Substitutions in a minibinder against the chaperone DnaJ

The target is the molecular chaperone DnaJ from Polymorphobacter, possibly a single domain of it.

Target sequence: MALLSLLGAFALWWLWPRKAKRGTGARAEARRLLGVSENADRAAIETAFRMQLQAAHPDHGGTSLETRRLTAARDLLLASKPQAGQ

Starting binder: PSPFDRAREEAERLLEDEENPMAFFDIYVAFQDLAEEAGISERDREEFADRFAELTDAGRDDEAIRFFNRTLRRLERKYGRR

Predicted starting complex, target first:
């Protein structure tokens, strides 16, 4: 009897706390949005950003929200050296 | 509601959806919207972006969330003066 109670509590705790955190870090999702590789340098990121902005034009169903997401993605990836000394 | 309140609420909503792979990225987008509205400097934006991304890349989700909340409070005192 007590074993079933302990197994139930452990199962809830085990499944609940460790479960599905997001599988994707913010930078990985930014790369996915821009279509760049993990090794993309600044120039590649900025080029992809400009190309994606063209694709997000209202003629293609783009919105100002999509434009803000693209800008945020570029800024996030370029921020890997926020101290500028790098 | 202030831009800081909206960003905070959006982040909580995003984190309630346990299967949203875009949650941390969309939290960053919410931060950028707040930063534009509040006039937050590029230096402050970059400092947040780098740390937040670093924590989420490492899978330190709780630390990333705490850092986001702490950052919002700090910036609210600095920029959202009132």
């Amino acid at each position: 009897m007590a074993l079933l109670s302990l197994l139930g509590a452990f199962a809830l705790w085990w499944l609940w706390p460790r479960k599905a955190k997001r599988g994707t870090g913010a930078r990985a999702e930014a790369r996915r949005l821009l279509g760049v590789s993990e090794n993309a340098d600044r120039a590649a990121i900025e080029t992809a950003f400009r190309m994606q902005l063209q694709a997000a034009h209202p003629d293609h169903g783009g919105t100002s929200l999509e434009t803000r997401r693209l800008t945020a993605a570029r800024d996030l990836l370029l921020a890997s050296k926020p101290q500028a000394g790098q | 509601p202030s831009p800081f309140d909206r960003a905070r609420e959006e982040a909580e909503r995003l984190l309630e959806d346990e299967e949203n792979p875009m949650a941390f990225f969309d939290i960053y987008v919410a931060f950028q919207d707040l930063a534009e509205e509040a006039g937050i400097s590029e230096r402050d934006r970059e400092e947040f972006a780098d740390r937040f991304a670093e924590l989420t890349d490492a899978g330190r989700d709780d630390e990333a969330i705490r850092f986001f909340n702490r950052t919002l409070r700090r910036l609210e005192r600095k920029y959202g003066r009132r």

All structures and binding outcomes here are computer predictions, not measurements.

Variant 1. T56V alters a threonine in binder helix 3 that rests against target G25 and hydrogen bonds to the backbone of target A26. It is predicted to impair binding severely, and the starting design remains the running best. The complex cannot be modelled with confidence, so there are no new contacts to read. Valine is about the size of threonine but has no hydroxyl, which suggests that the backbone hydrogen bond matters.

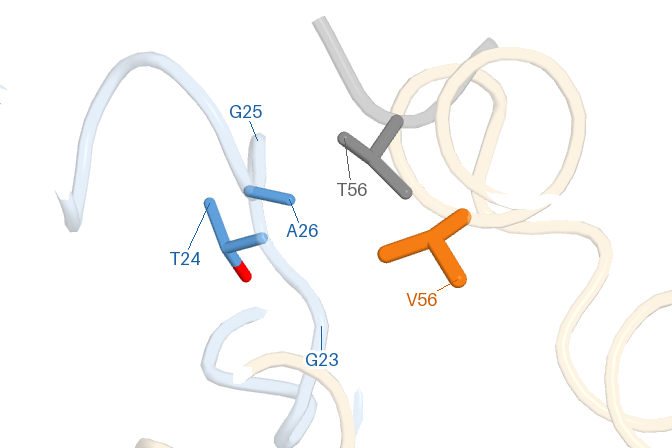
T56V near target G23, T24, G25 and A26, with the old side chain gray, the new one orange and target residues blue. Throughout, dashed lines are the polar contacts of just the one model drawn; the description keeps to bonds found in a majority of the models.

Variant 2. A49R replaces a helix 3 alanine that only grazes target L76 and A79. The variant is a better predicted binder and becomes the running best. Arginine lies against target D75, L76 and A79 and forms a salt bridge with D75, while binder F25 gains contact with L76 and binder Y28 a hydrogen bond to D75. The long side chain probably suits this spot because its stem covers nonpolar surface and its tip reaches an acid.

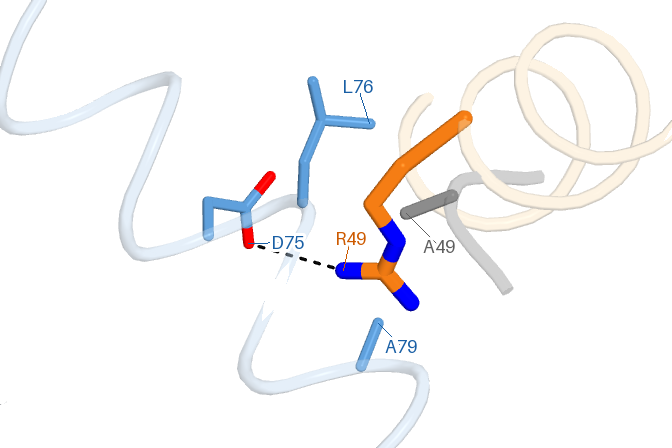
A49R beside target D75, L76 and A79.

Variant 3. Y28V changes the helix 2 tyrosine that contacts target A72 and L76 and hydrogen bonds to D75. Predicted binding is poorer than for the running best. Valine keeps only the L76 contact. Binder R49 also loses its salt bridge and its contact with A79, and binder T56 leaves G25, although binder D57 gains a hydrogen bond to the target backbone. Tyrosine seems both to bind the target and to support its neighbours.

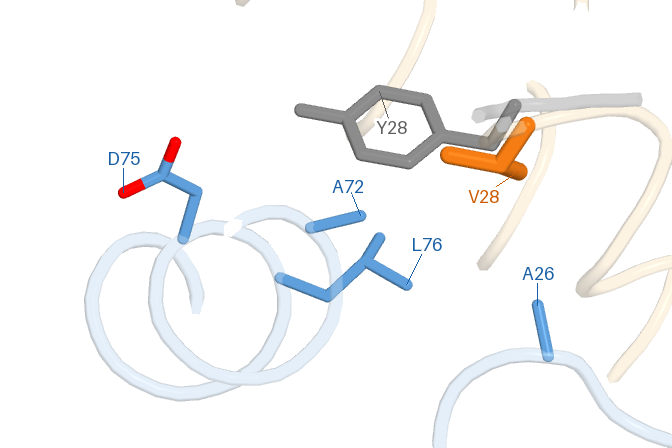
Y28V with target A26, A72, D75 and L76.

Variant 4. A53Q lengthens a helix 3 alanine that sits against target R27. The substitution is predicted to impair binding and is dropped. Glutamine touches the same arginine and adds nothing new. The contacts do not explain the loss, though a larger polar side chain may be awkward to accommodate here.

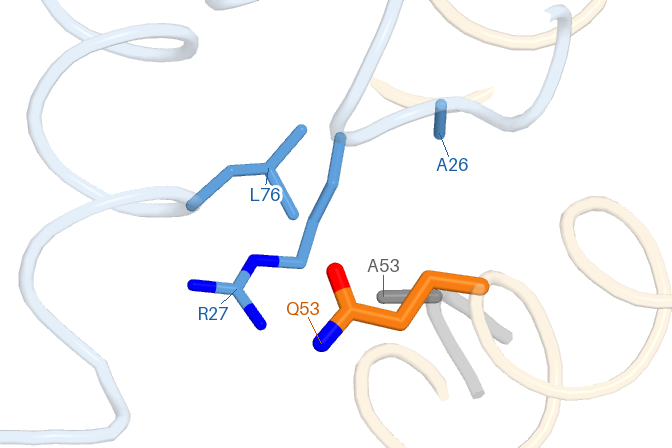
A53Q near target A26, R27 and L76.

Variant 5. T56A shortens the threonine that meets target G25 and the backbone of A26. The result is a poorer predicted binder than the running best. Alanine scarcely reaches either residue, and a new hydrogen bond from binder D57 to the A26 backbone does not compensate. Both alanine and valine lack the hydroxyl, which supports its importance, but why valine fares worse is unclear.

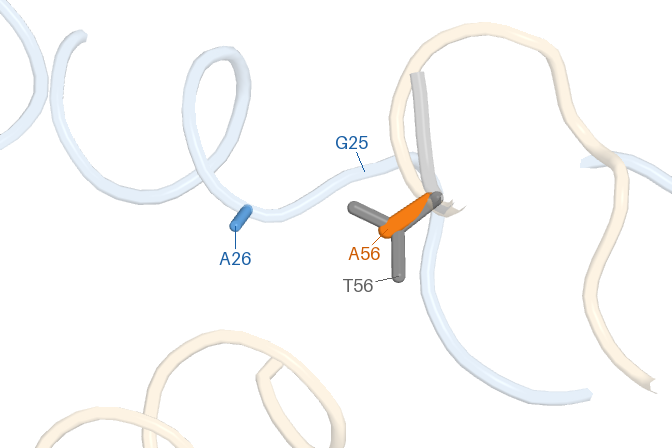
T56A next to target G25 and A26.

Variant 6. E18D trims a binder loop glutamate that has no lasting contact with the target. Predicted binding is essentially unchanged, so the running best stands. Aspartate makes no steady contact either, as might be expected when one acid replaces another outside the interface. Binder Q32 loses a hydrogen bond to target D75, apparently at little cost.

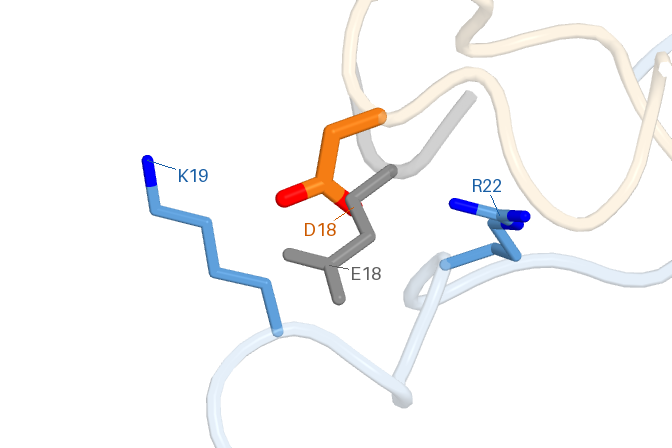
E18D near target K19 and R22, with the old binder superimposed on the new pose.

Variant 7. Y28L puts leucine in place of the tyrosine that spans target A72, L76 and D75. This variant is a much poorer predicted binder and is discarded. Leucine only brushes target A26 and L76. Binder F25 loses L76, and binder Q32 and R49 both lose their bonds to D75. Together with valine, this suggests that hydrophobicity alone cannot replace the reach of the ring and its hydroxyl.

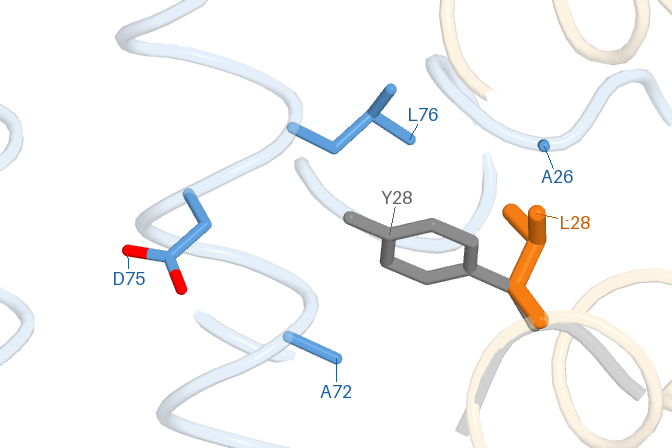
Y28L with target A26, A72, D75 and L76.

Variant 8. D33N removes the charge from a helix 2 aspartate that lies against target R68 and forms a salt bridge with it. The model predicts about the same binding, and the running best keeps aspartate. Asparagine hydrogen bonds to R68 instead, so a neutral polar partner appears sufficient for this arginine.

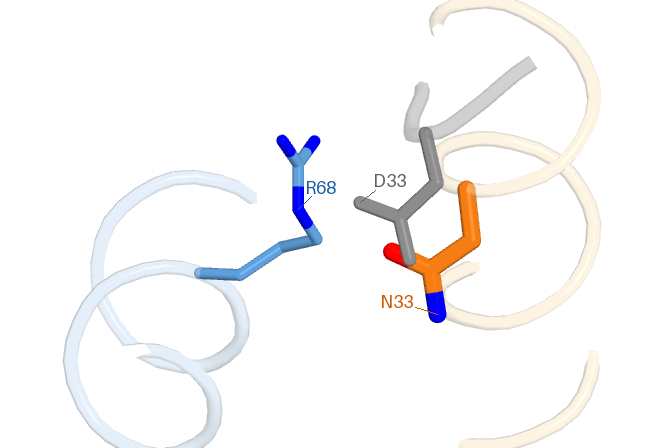
D33N facing target R68.

Variant 9. A53K introduces a long, positively charged side chain where alanine touches target R27. Predicted binding falls below that of the running best. Lysine still contacts R27 but gains no partner. Like charges may repel, yet neutral glutamine also does poorly, so size is the more likely common cause.

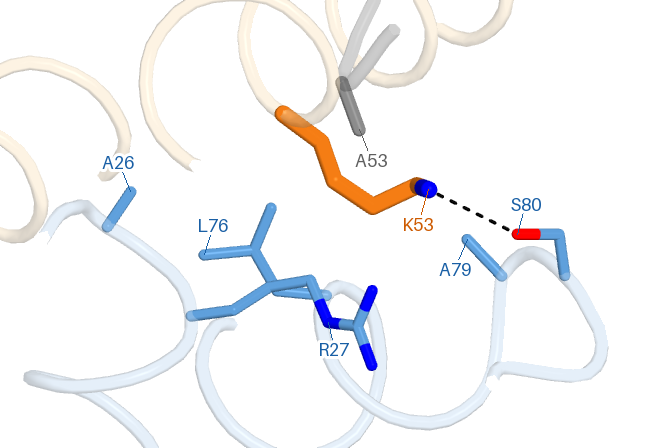
A53K among target A26, R27, L76, A79 and S80.

Variant 10. D26E extends the helix 2 aspartate that forms a salt bridge with target R69. It makes no appreciable difference to predicted binding and is not kept. Glutamate forms the same bridge, probably because both side chains can flex to absorb the extra length.

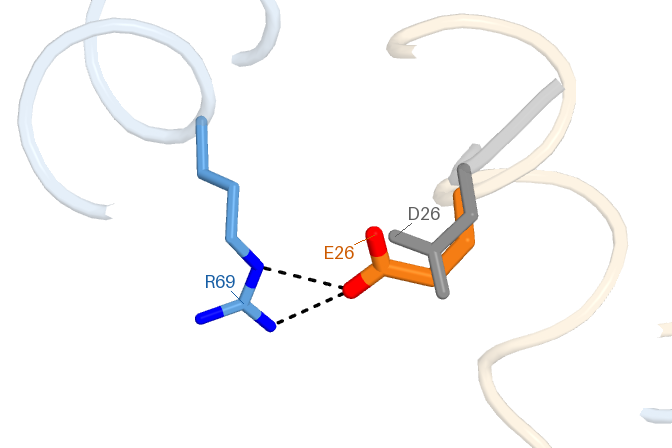
D26E facing target R69.

Variant 11. E19Q neutralizes a binder loop glutamate with no consistent target contact. As a predicted binder, the variant is on a par with the running best, which stays in place. Glutamine finds no steady partner either, so this charge seems to contribute little.

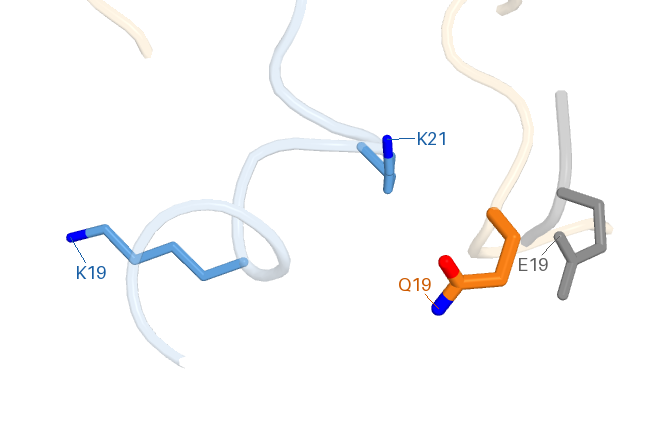
E19Q near target K19 and K21.

Variant 12. R49T exchanges the arginine that covers target D75, L76 and A79 for a short polar residue. It is predicted to impair binding, and arginine stays. Threonine hardly reaches L76 and A79 and makes no salt bridge. The F25 contact with target L76 and the Y28 hydrogen bond to target D75, which arrived with arginine, also disappear. Like the original alanine, threonine is probably too short.

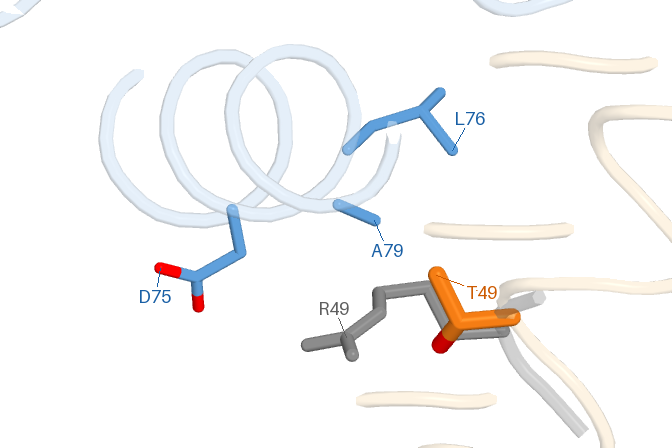
R49T beside target D75, L76 and A79.

Variant 13. Q32R replaces a helix 2 glutamine that hydrogen bonds to target D75. The substitution is predicted to improve binding, making A49R/Q32R the running best. The binder's new arginine forms a salt bridge with D75 and lies against target T71 and A72. A charged pairing and wider coverage of the target helix likely account for the gain.

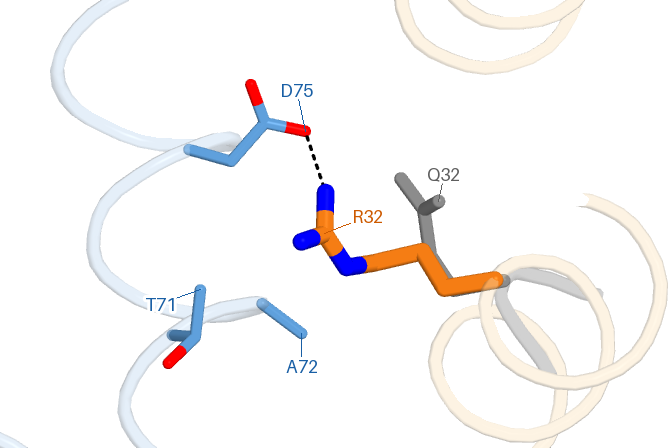
Q32R with target T71, A72 and D75.

Variant 14. R49H places a ring where arginine contacts target L76 and A79 and pairs with D75. Predicted binding drops sharply relative to the running best. Histidine still touches L76 and A79, but it hydrogen bonds to the backbone of D75 instead of forming a salt bridge, and binder Y28 loses its bond to D75. Being shorter and mostly uncharged, histidine seems unable to sustain the interactions around this acid, even with binder R32 present.

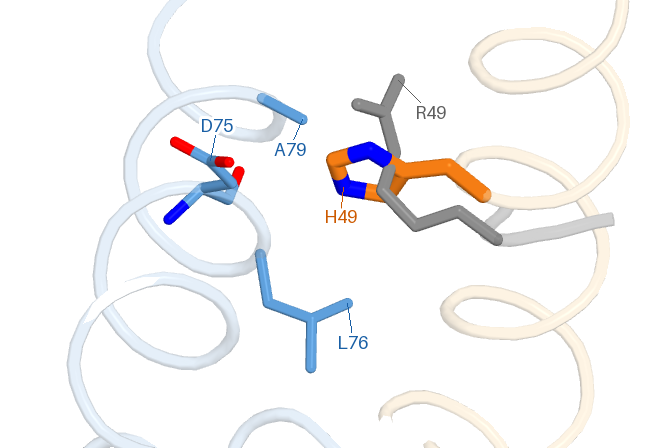
R49H beside target D75, L76 and A79.

Variant 15. A23L enlarges an alanine at the start of helix 2 that makes no steady target contact. This gives a better predicted binder, and A49R/Q32R/A23L becomes the running best. Leucine leans on target R22, and its backbone hydrogen bonds to target E29. Binder P21 gains a backbone hydrogen bond to target R32, while binder F24 and F52 pick up target G23 and A26, respectively. By resting on the arginine's nonpolar stem, leucine may help settle the target loop against the binder.

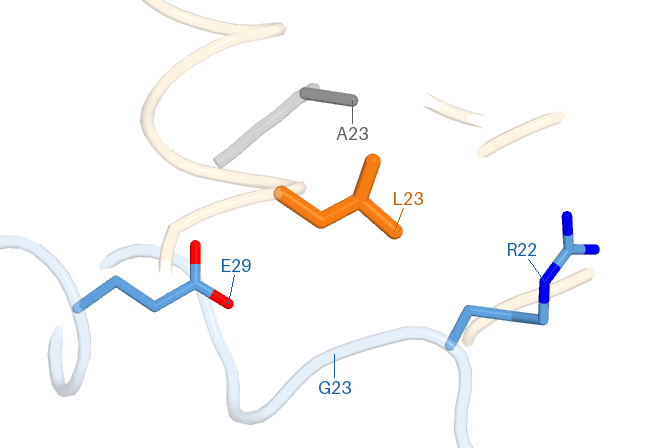
A23L near target R22, G23 and E29.

Variant 16. A53E places an acid where alanine meets target R27. The variant is a poorer predicted binder than the running best. Glutamate contacts target R27 and L76 and forms a salt bridge with R27, but binder D57 loses its own bridge to that arginine and binder F52 loses target A26. One ion pair merely replaces another. With neutral, positive and negative replacements all unfavorable, this position appears to prefer a small side chain.

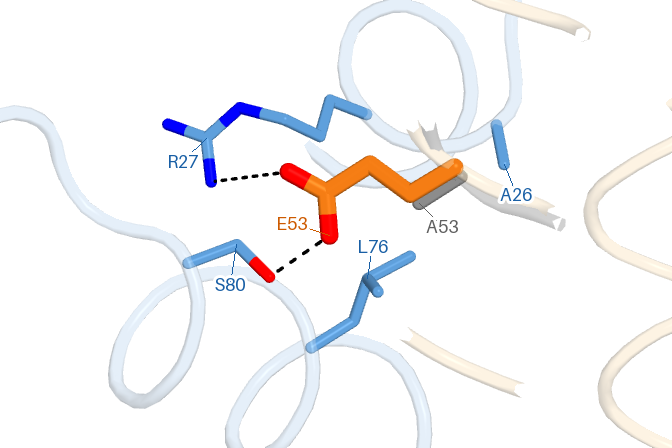
A53E among target A26, R27, L76 and S80.

Variant 17. D62N neutralizes a helix 4 aspartate that just skims target R22. Predicted binding holds about level, and the substitution is not carried forward. Asparagine has no steady contact, and binder D61 loses a hydrogen bond to the R22 backbone. Neither interaction appears essential.

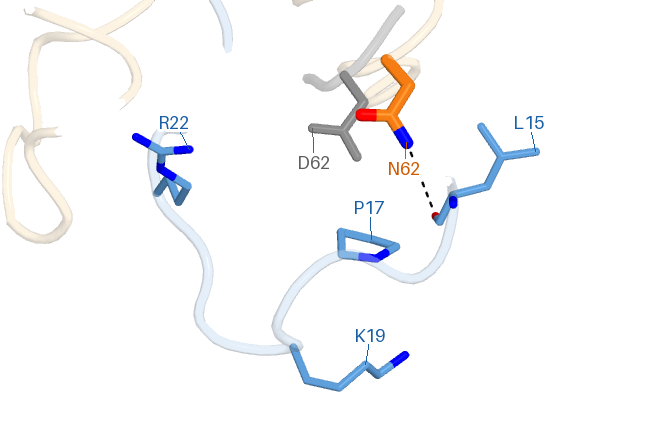
D62N near target L15, P17, K19 and R22.

Variant 18. L23W swaps in tryptophan for the leucine that rests on target R22 and bonds to E29 through its backbone. It is predicted to impair binding, so leucine remains. Tryptophan contacts target K21 and G23 instead. Binder F24 loses target A26 and its backbone bond to E29, and the backbone bond of binder P21 moves from target R32 to T24. Despite new contacts from binder R32 and G59, the bulky ring seems to shift the target loop into a less favorable arrangement.

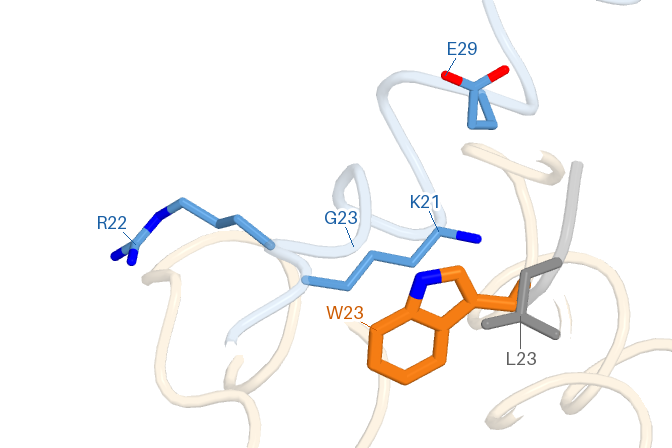
L23W near target K21, R22, G23 and E29.

The best design overall is A23L/Q32R/A49R. It is a far better predicted binder than the starting design, and its interface is modelled with confidence.

Final binder: PSPFDRAREEAERLLEDEENPMLFFDIYVAFRDLAEEAGISERDREEFRDRFAELTDAGRDDEAIRFFNRTLRRLERKYGRR

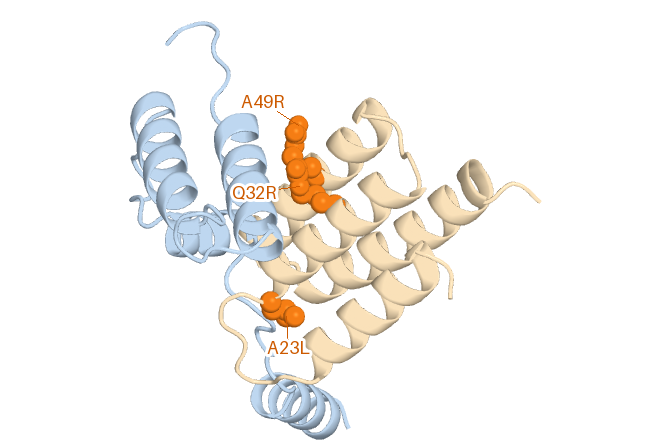
The final complex, with the target pale blue, the binder pale orange and the side chains changed from the start shown as orange spheres.

For this target, the predictions favor an aromatic centre with polar partners around it. Binder F25, never varied here, contacts target E29, A30, L33, R69, A72, A73 and L76. Beside it, binder position 28 favors tyrosine, which covers A72 and L76 and bonds to D75. Arginines at binder positions 32 and 49 pair with that same aspartate while lying along the target helix. Target R68 and R69 take polar partners with some latitude: aspartate or asparagine at binder position 33, and either acid at 26.

Along the target stretch from R22 to R27, the predictions favor a mid-sized hydrophobic residue such as leucine at binder position 23, threonine with its hydroxyl at 56, and a small alanine at 53, leaving binder D57 to pair with R27. Conservative changes at binder positions 18, 19 and 62 matter little. The changes to avoid are aliphatic replacements for Y28, shorter residues at 49, loss of the hydroxyl at 56, long side chains at 53 and a ring as bulky as tryptophan at 23.